Side-chain swaps in a minibinder against sulfurtransferase TusA

The target was sulfurtransferase TusA from Pseudomonadota: MTVPPTETLLDLRGLACPMPVLKANRALRDMAPGAKLRVLATDRASVADFQSYCRETGHALIAFTEAAGMLSFVIRRRAETSPS

The starting design was a minibinder of 94 residues: NNEDKELYRKLMEVLRAKRAEIPSRSSEEVAKEVIKEVEKAAKLASPRGRKLLEGFIEMAKELVEFIREVKNPKLHKILLGNMIDSMMEEMERQ

Co-folded model of the target and the binder:
């Protein structure tokens, strides 16, 4: 998998929920506002988990795809001046 | 022949009981209790079993930190249940 130069890749395939959300949260904490994280996962429960996670934290879930059992999420880190 | 098999069976029974408590209890409290129960089991485990159970402890500690950072009780309960299920599934594979 290649990613655009402006995305950070986090490969979490093989990890069972909730690990993908927990690790994505840690990675997003260390990223600049507006930066994009691409997460690879295989546990289908991650779809609902990431939807809820982004809604509650204010990060944007700007894309997801599923192909051949692999899930790919793109999350944009929220601006730091809009906490909820 | 896994020397930790009975230990895992007993831990899974305890974790199943904790999972049943999730709807009615604070997720942080339940997660911390899961940590304590896994720590008790890790003290009794073989070196190989201890390594596995220490991985579970790390995951549960990450969940506790998440619970403190992200204030959404419904999300916490979902993630906590998934964590317990994952631990039990991995122990069953041993």
């Amino acid at each position: 998998m290649t990613v655009p130069p402006t995305e950070t890749l986090l490969d979490l395939r093989g990890l069972a929920c909730p690990m993908p959300v927990l690790k994505a949260n840690r990675a997003l904490r260390d990223m600049a506002p507006g930066a994009k994280l691409r997460v690879l996962a295989t546990d289908r429960a991650s779809v609902a988990d990431f939807q809820s996670y982004c809604r509650e934290t204010g990060h944007a879930l700007i894309a997801f795809t599923e192909a051949a059992g692999m899930l790919s999420f793109v999350i944009r880190r929220r601006a730091e001046t809009s906490p909820s | 022949n896994n020397e930790d098999k009975e230990l895992y069976r007993k831990l899974m029974e305890v974790l199943r009981a904790k999972r049943a408590e999730i709807p009615s209890r604070s997720s942080e409290e339940v997660a911390k209790e899961v940590i304590k129960e896994v720590e008790k089991a890790a003290k009794l485990a073989s070196p190989r079993g201890r390594k596995l159970l220490e991985g579970f402890i790390e995951m549960a500690k990450e969940l506790v930190e998440f619970i403190r950072e992200v204030k959404n009780p419904k999300l916490h309960k979902i993630l906590l249940g998934n964590m317990i299920d994952s631990m039990m599934e991995e122990m069953e594979r041993q």

Every structure here was predicted, and every effect on binding came from a calculation on the interface rather than an experiment.

1. The first swap was M83I, in the binder's fourth helix, and computed binding went down. Met83 had rested against Pro18 in a target loop, and isoleucine kept that contact, while binder Glu65 gained a salt bridge to target Arg26. The contacts did not explain the loss, though flexible methionine may have fitted the proline ring better. The starting design remained the parent, the design on which the next swap was made.

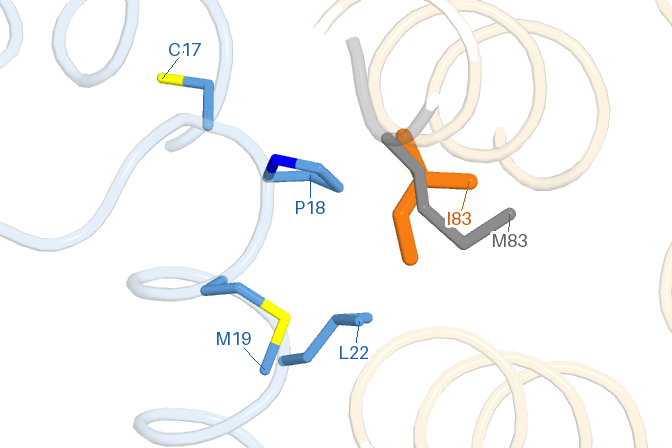
M83I beside target Cys17, Pro18, Met19 and Leu22, with the old side chain in gray, the new one in orange and target residues in blue. Dashes in these pictures mark polar contacts in a single prediction; the text follows the consensus of the predictions, so the two can differ.

2. With F66Q, in the third helix, computed binding went down sharply. The binder's Phe66 had lain against Val21, Leu22, Asn25 and Tyr53, a largely hydrophobic patch on the target's helices. The variant could not be placed reliably on the target, so its contacts were unknown. Presumably a polar amide was a poor substitute for a broad nonpolar ring, and the parent was kept.

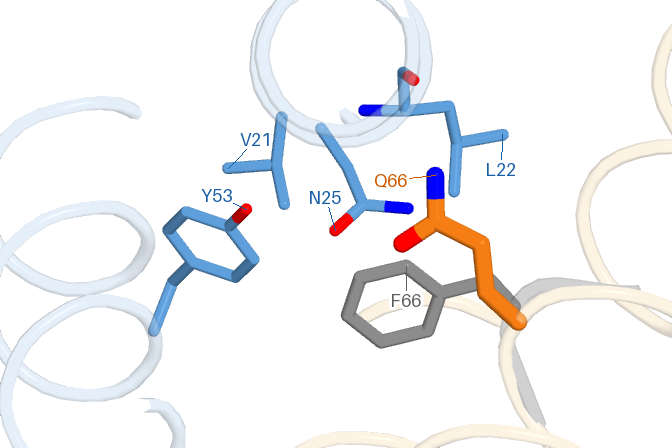
F66Q, with the variant laid onto the parent's pose, near target Val21, Leu22, Asn25 and Tyr53.

3. The double swap L63M/N82Y left computed binding about level. In the third helix, Met63 touched target Leu22 just as leucine had. In the fourth, Tyr82 kept the asparagine's contact with target Cys17, reached Asp49 and formed a hydrogen bond to Ser52. The added contacts brought no net benefit, although one swap could have masked the other, and neither was carried forward.

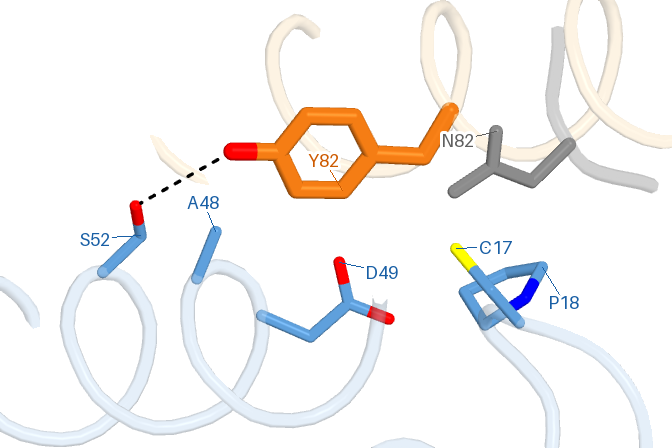
N82Y with target Cys17, Pro18, Ala48, Asp49 and Ser52.

4. Next came L79P, in the fourth helix, and computed binding went down. The binder's Leu79 had spanned target Pro18 and Val21, whereas proline reached only Pro18. Proline also lacks the backbone amide hydrogen that a helix uses for hydrogen bonding, so both lost hydrophobic contact and a strained helix may have contributed. Leucine stayed.

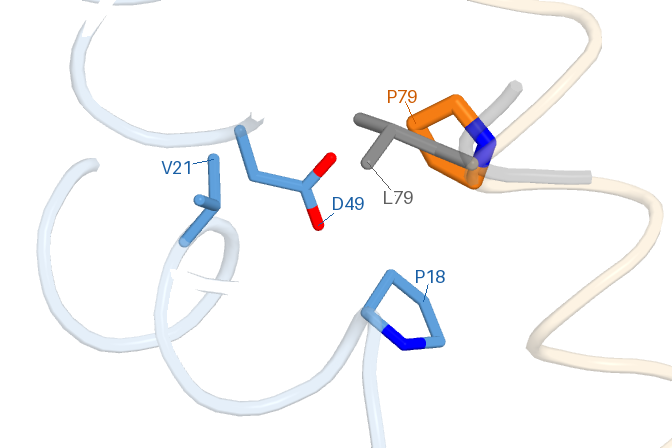
L79P near target Pro18, Val21 and Asp49.

5. F66I sent computed binding down. Isoleucine still met target Leu22 and Asn25 but lost Val21 and Tyr53, and a new contact between binder Glu62 and target Leu22 did not make up the difference. Being hydrophobic was apparently not enough here without the reach of the ring. The swap was dropped.

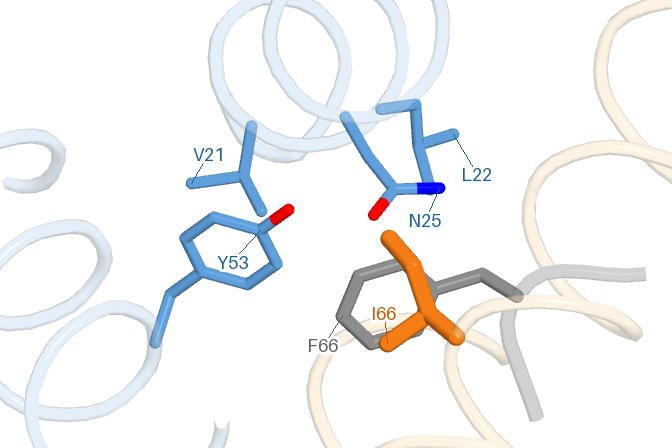
F66I facing target Val21, Leu22, Asn25 and Tyr53.

6. For the M83R variant, computed binding went down. Arginine preserved the methionine's contact with target Pro18 and added a hydrogen bond to the backbone of Cys17. One possible reading was that drawing a charged group partly out of water cost more than the bond returned. The parent kept Met83.

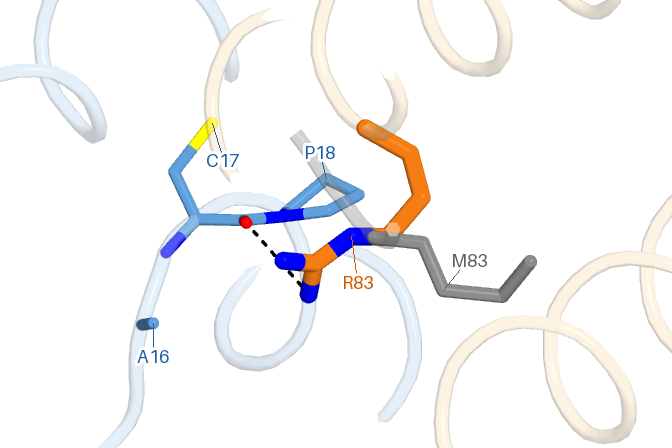
M83R alongside target Ala16, Cys17 and Pro18.

7. L75F/N82W put two aromatic side chains on the fourth helix, and computed binding went down. Where binder Leu75 had touched target Tyr53, phenylalanine also met Val21, Ser52 and Glu56. The binder's Trp82 retained target Cys17 and added Asp49. These broader contacts did not account for the decline, which could not be assigned to either swap alone. Both were discarded.

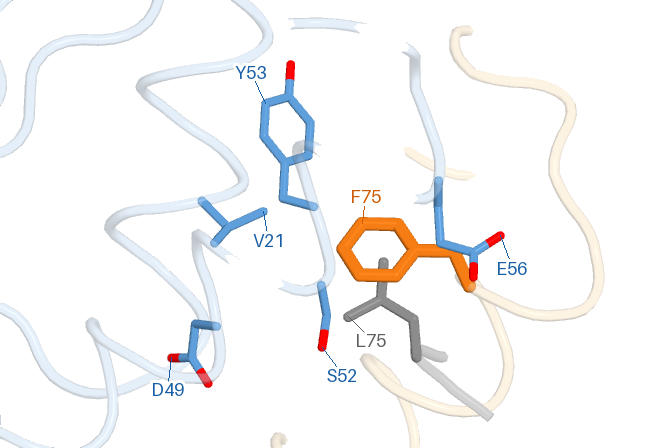
L75F among target Val21, Asp49, Ser52, Tyr53 and Glu56.

8. After V70H, in the loop between the third and fourth helices, computed binding was essentially unchanged. Valine had leaned on target Thr57, while histidine lay against Asn25 and hydrogen-bonded to it. Binder Glu65 also picked up a salt bridge with target Arg26. This looked like an even trade of contacts, and the parent stood.

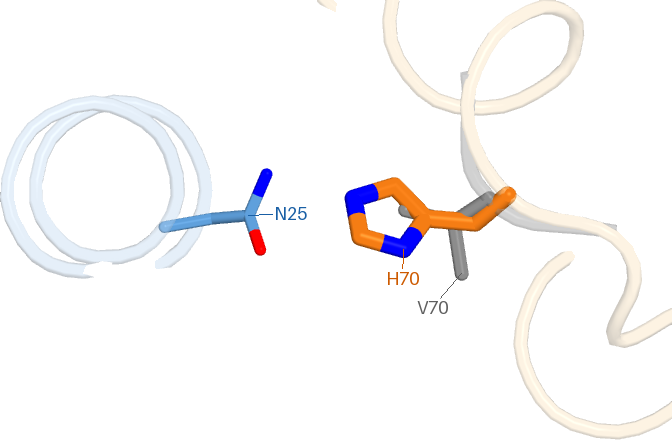
V70H and target Asn25, with the parent laid onto the variant's pose.

9. M59V/F66V, both in the third helix, took computed binding down. Val59 maintained the methionine's contact with target Met19, but Val66 held only Leu22, giving up Val21, Asn25 and Tyr53. Binder Glu69 gained a salt bridge to target Arg26. The smaller side chain at position 66 was the likelier cause, by analogy with F66I, though the swaps were not separated. Neither was kept.

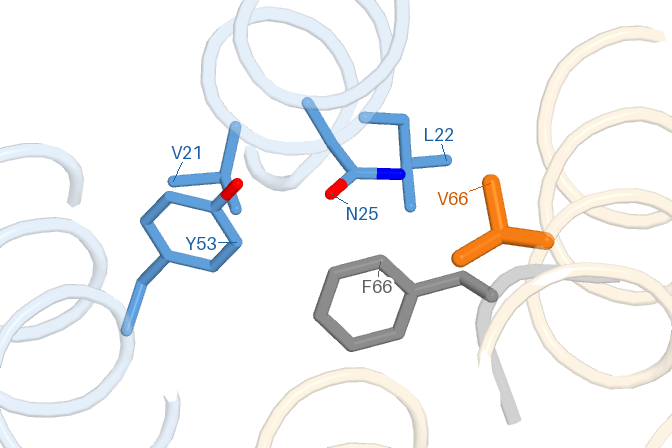
F66V with target Val21, Leu22, Asn25 and Tyr53.

10. With M59R/N82E, computed binding went up by a large margin. Binder Met59 had touched only target Met19; arginine kept that contact, extended to Ala16 and hydrogen-bonded to the backbone of Cys17. Binder Glu82, like the asparagine before it, met Cys17, but it brought a negative charge close to target Asp49. Arginine plausibly suited this target loop by pairing a long nonpolar stem with a hydrogen-bonding tip, yet the gain belonged to the two swaps together. This variant became the parent.

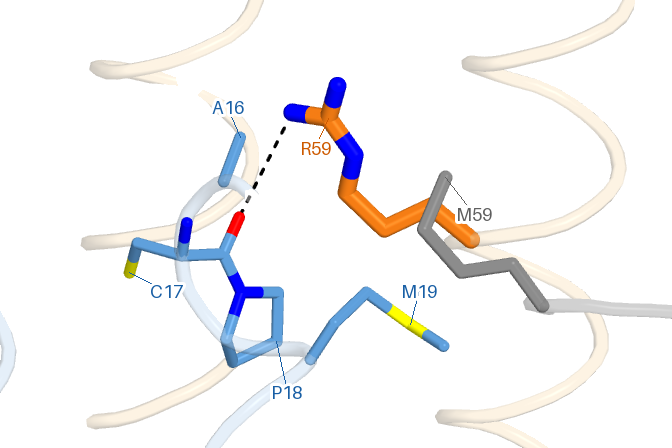
M59R beside target Ala16, Cys17, Pro18 and Met19.

11. On the new parent, F66Q/M83Y drove computed binding far down. Phe66 had been contacting target Leu22, Asn25 and Tyr53. Glutamine stayed against Leu22 and hydrogen-bonded to its backbone and to Asn25, but lost Tyr53, while binder Tyr83 touched target Cys17 as well as Pro18. Elsewhere, target Arg26 changed its salt-bridge partner from binder Glu62 to Glu69, and binder Ile78 shifted from target Ser52 to Glu56. Binder Glu82 gained a hydrogen bond to Ser52, and binder Asn72 lost one to the Glu56 backbone. Polar bonds seemed unable to replace the ring, although Tyr83 may have shared the blame, and the pair was set aside.

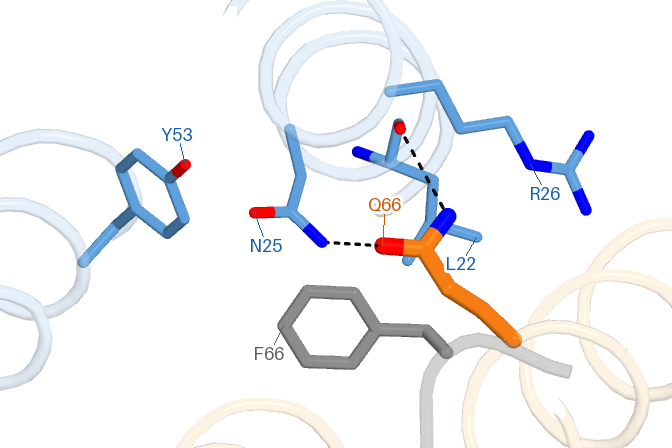
F66Q near target Leu22, Asn25, Arg26 and Tyr53.

12. F66Y/E69D made two conservative changes in the third helix, and computed binding went down steeply. Tyr66 held on to target Leu22 and Asn25 but not Tyr53. The shorter Asp69 preserved the salt bridge to target Arg29 without lying against that residue as glutamate had. The added hydroxyl, the shortened acid or both may have spoiled the fit, and the parent was retained.

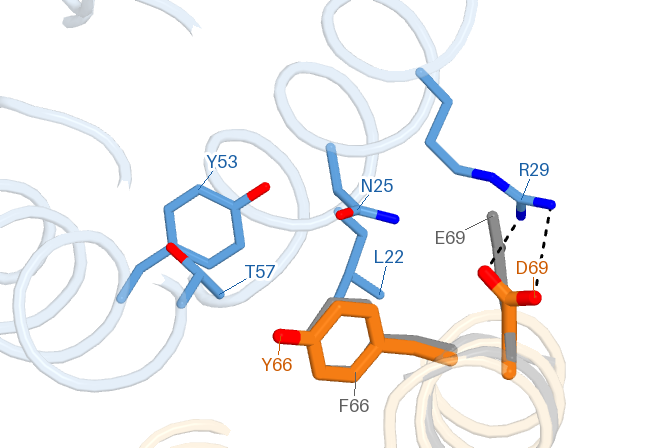
F66Y/E69D with target Leu22, Asn25, Arg29, Tyr53 and Thr57.

13. When F66Q/K74Y was tried, computed binding went a long way down. The variant gave up both the Phe66 ring and Lys74, in the fourth helix, which had formed a salt bridge with target Glu56. No trustworthy arrangement of the complex emerged, so the new contacts could not be read. F66Q alone had done similar damage to the starting design, leaving the role of Tyr74 uncertain. Neither swap survived.

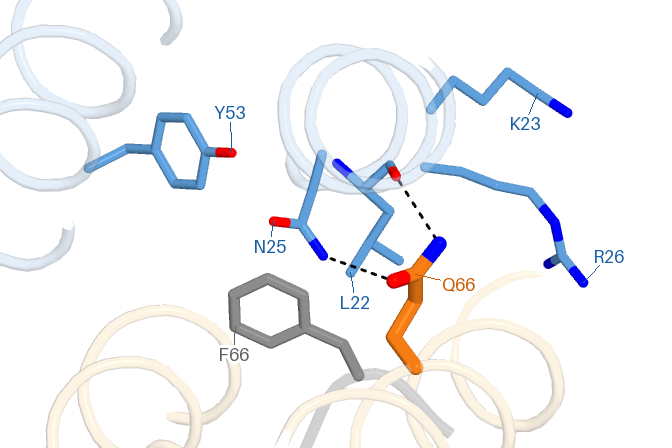
F66Q alongside target Leu22, Lys23, Asn25, Arg26 and Tyr53.

14. The single swap K74S brought computed binding down sharply. The binder's lysine had lain along target Glu56 and paired with its charge, despite sitting near the positive Arg55 of the target. Serine, short and neutral, only grazed Glu56. The salt bridge and the long side chain were evidently worth more than relief from that repulsion, so Lys74 stayed.

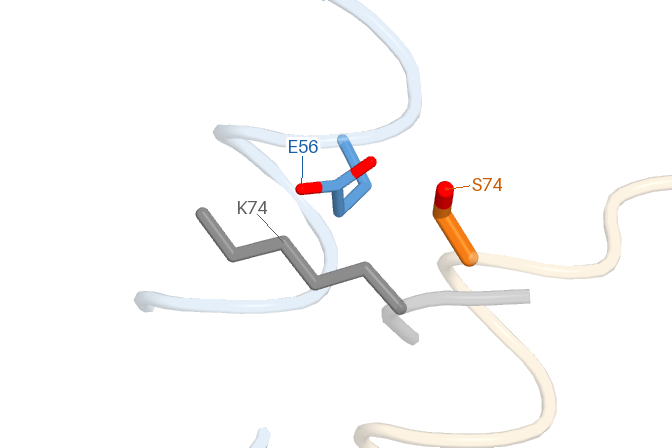
K74S opposite target Glu56.

15. With M83H, computed binding went down. Histidine kept the contact with target Pro18 and added a hydrogen bond to the Cys17 backbone, much as arginine had at this position. Taken with M83I, this suggested that the site preferred a side chain both nonpolar and unbranched. Methionine remained in the parent.

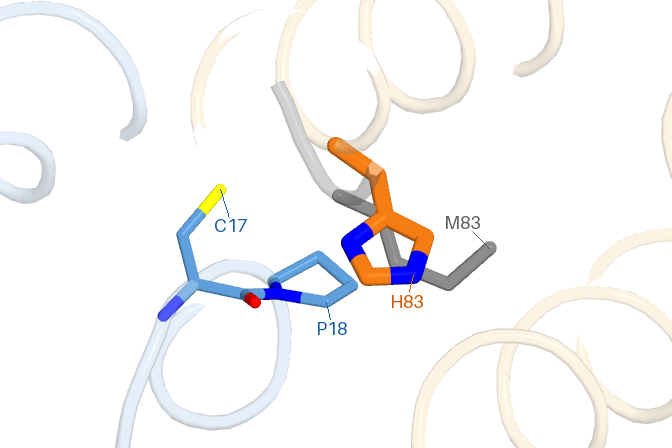
M83H next to target Cys17 and Pro18.

16. N72I changed the loop between the third and fourth helices, and computed binding went up. Binder Asn72 had touched target Glu56 and hydrogen-bonded to its side chain and backbone. Isoleucine surrendered those bonds and nestled against both Glu56 and Thr57. Hydrogen bonds that compete with water can be worth little, so covering the nonpolar parts of these residues may have been the better bargain. The variant became the parent.

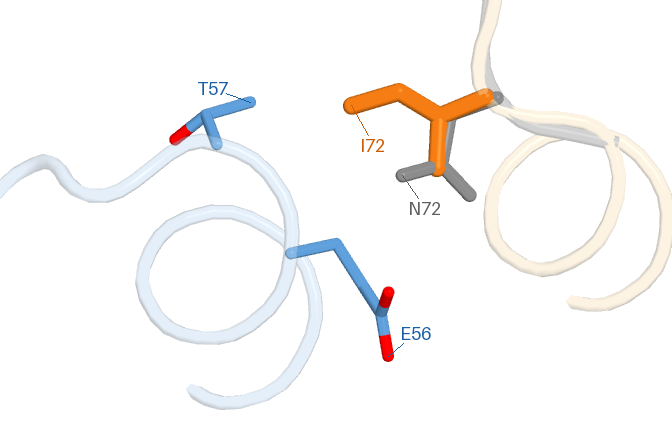
N72I with target Glu56 and Thr57.

17. E82K reversed a charge on the fourth helix, and computed binding went down. Binder Glu82 had sat near the like-charged target Asp49, whereas lysine formed a salt bridge with it and touched Cys17. However, binder Arg59 lost its contact with target Ala16 and its hydrogen bond to the Cys17 backbone, and binder Leu79 parted from Asp49. The local gain seemed to be outweighed by these neighboring losses, and Glu82 was kept.

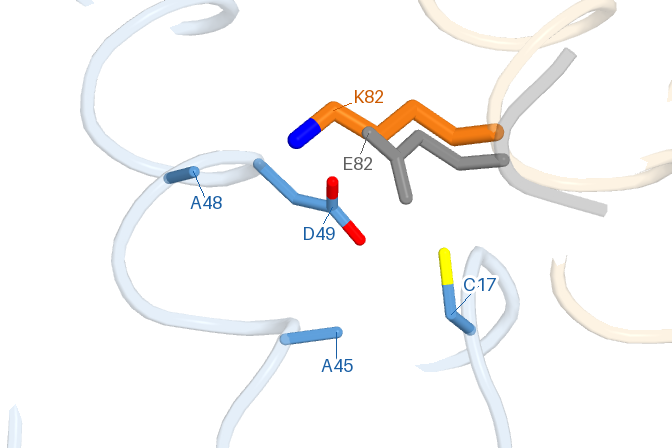
E82K among target Cys17, Ala45, Ala48 and Asp49.

18. I78F, in the fourth helix, moved computed binding up. Isoleucine had reached only target Ser52, while phenylalanine extended across Ala48, Asp49 and Ser52. The flat ring probably covered more of this helical surface without introducing another charge near Asp49. The swap was carried forward.

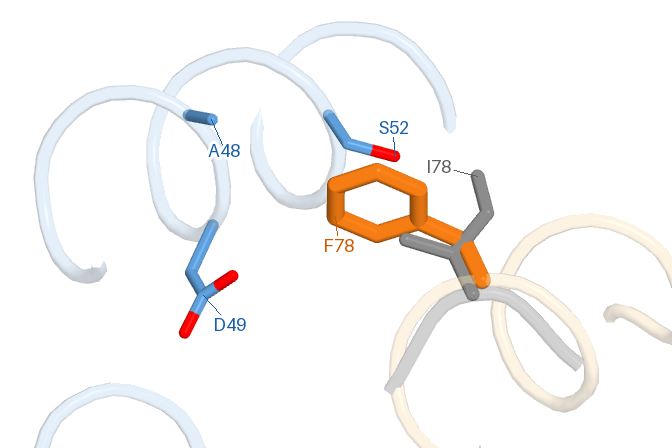
I78F beside target Ala48, Asp49 and Ser52.

The best design overall thus carried M59R/N72I/I78F/N82E. Its computed binding was far above that of the starting design, and its interface was predicted with confidence.

Its sequence was: NNEDKELYRKLMEVLRAKRAEIPSRSSEEVAKEVIKEVEKAAKLASPRGRKLLEGFIERAKELVEFIREVKIPKLHKFLLGEMIDSMMEEMERQ

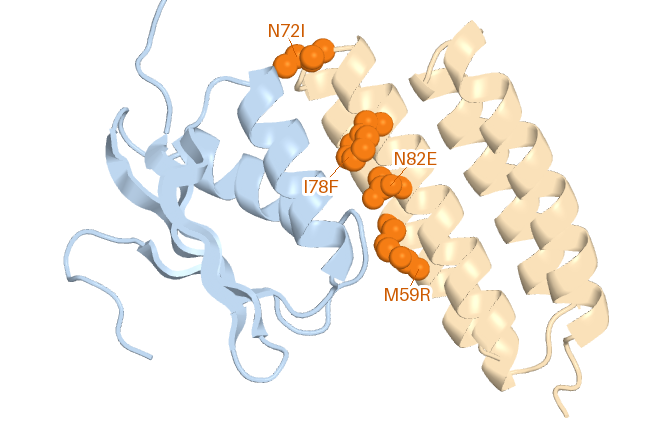
The whole final complex, with the target in pale blue, the binder in pale orange and the side chains changed by M59R/N72I/I78F/N82E as orange spheres.

So what did this target want from a binder? On the third helix, the predictions favored phenylalanine at position 66, against target Leu22, Asn25 and Tyr53, with binder Leu63 also meeting Leu22. At the target loop, they favored binder Arg59 bonding to the Cys17 backbone, a benefit seen only together with Glu82, and a flexible Met83 against target Pro18. Long charged side chains complemented the target's helices: binder Glu62 and Glu69 paired with target Arg26 and Arg29, and binder Lys74, the only one of these tested alone, paired with target Glu56.

The predictions also favored nonpolar cover from binder Ile72 over target Glu56 and Thr57, and from binder Phe78 over target Ala48, Asp49 and Ser52, with leucines retained at positions 75 and 79. They argued against smaller or more polar residues at 66, a short neutral residue at 74, proline at 79, lysine at 82, and branched or polar residues at 83. Nor did they favor an added hydrogen bond or salt bridge that came at the expense of the contacts made by Phe66 or Arg59.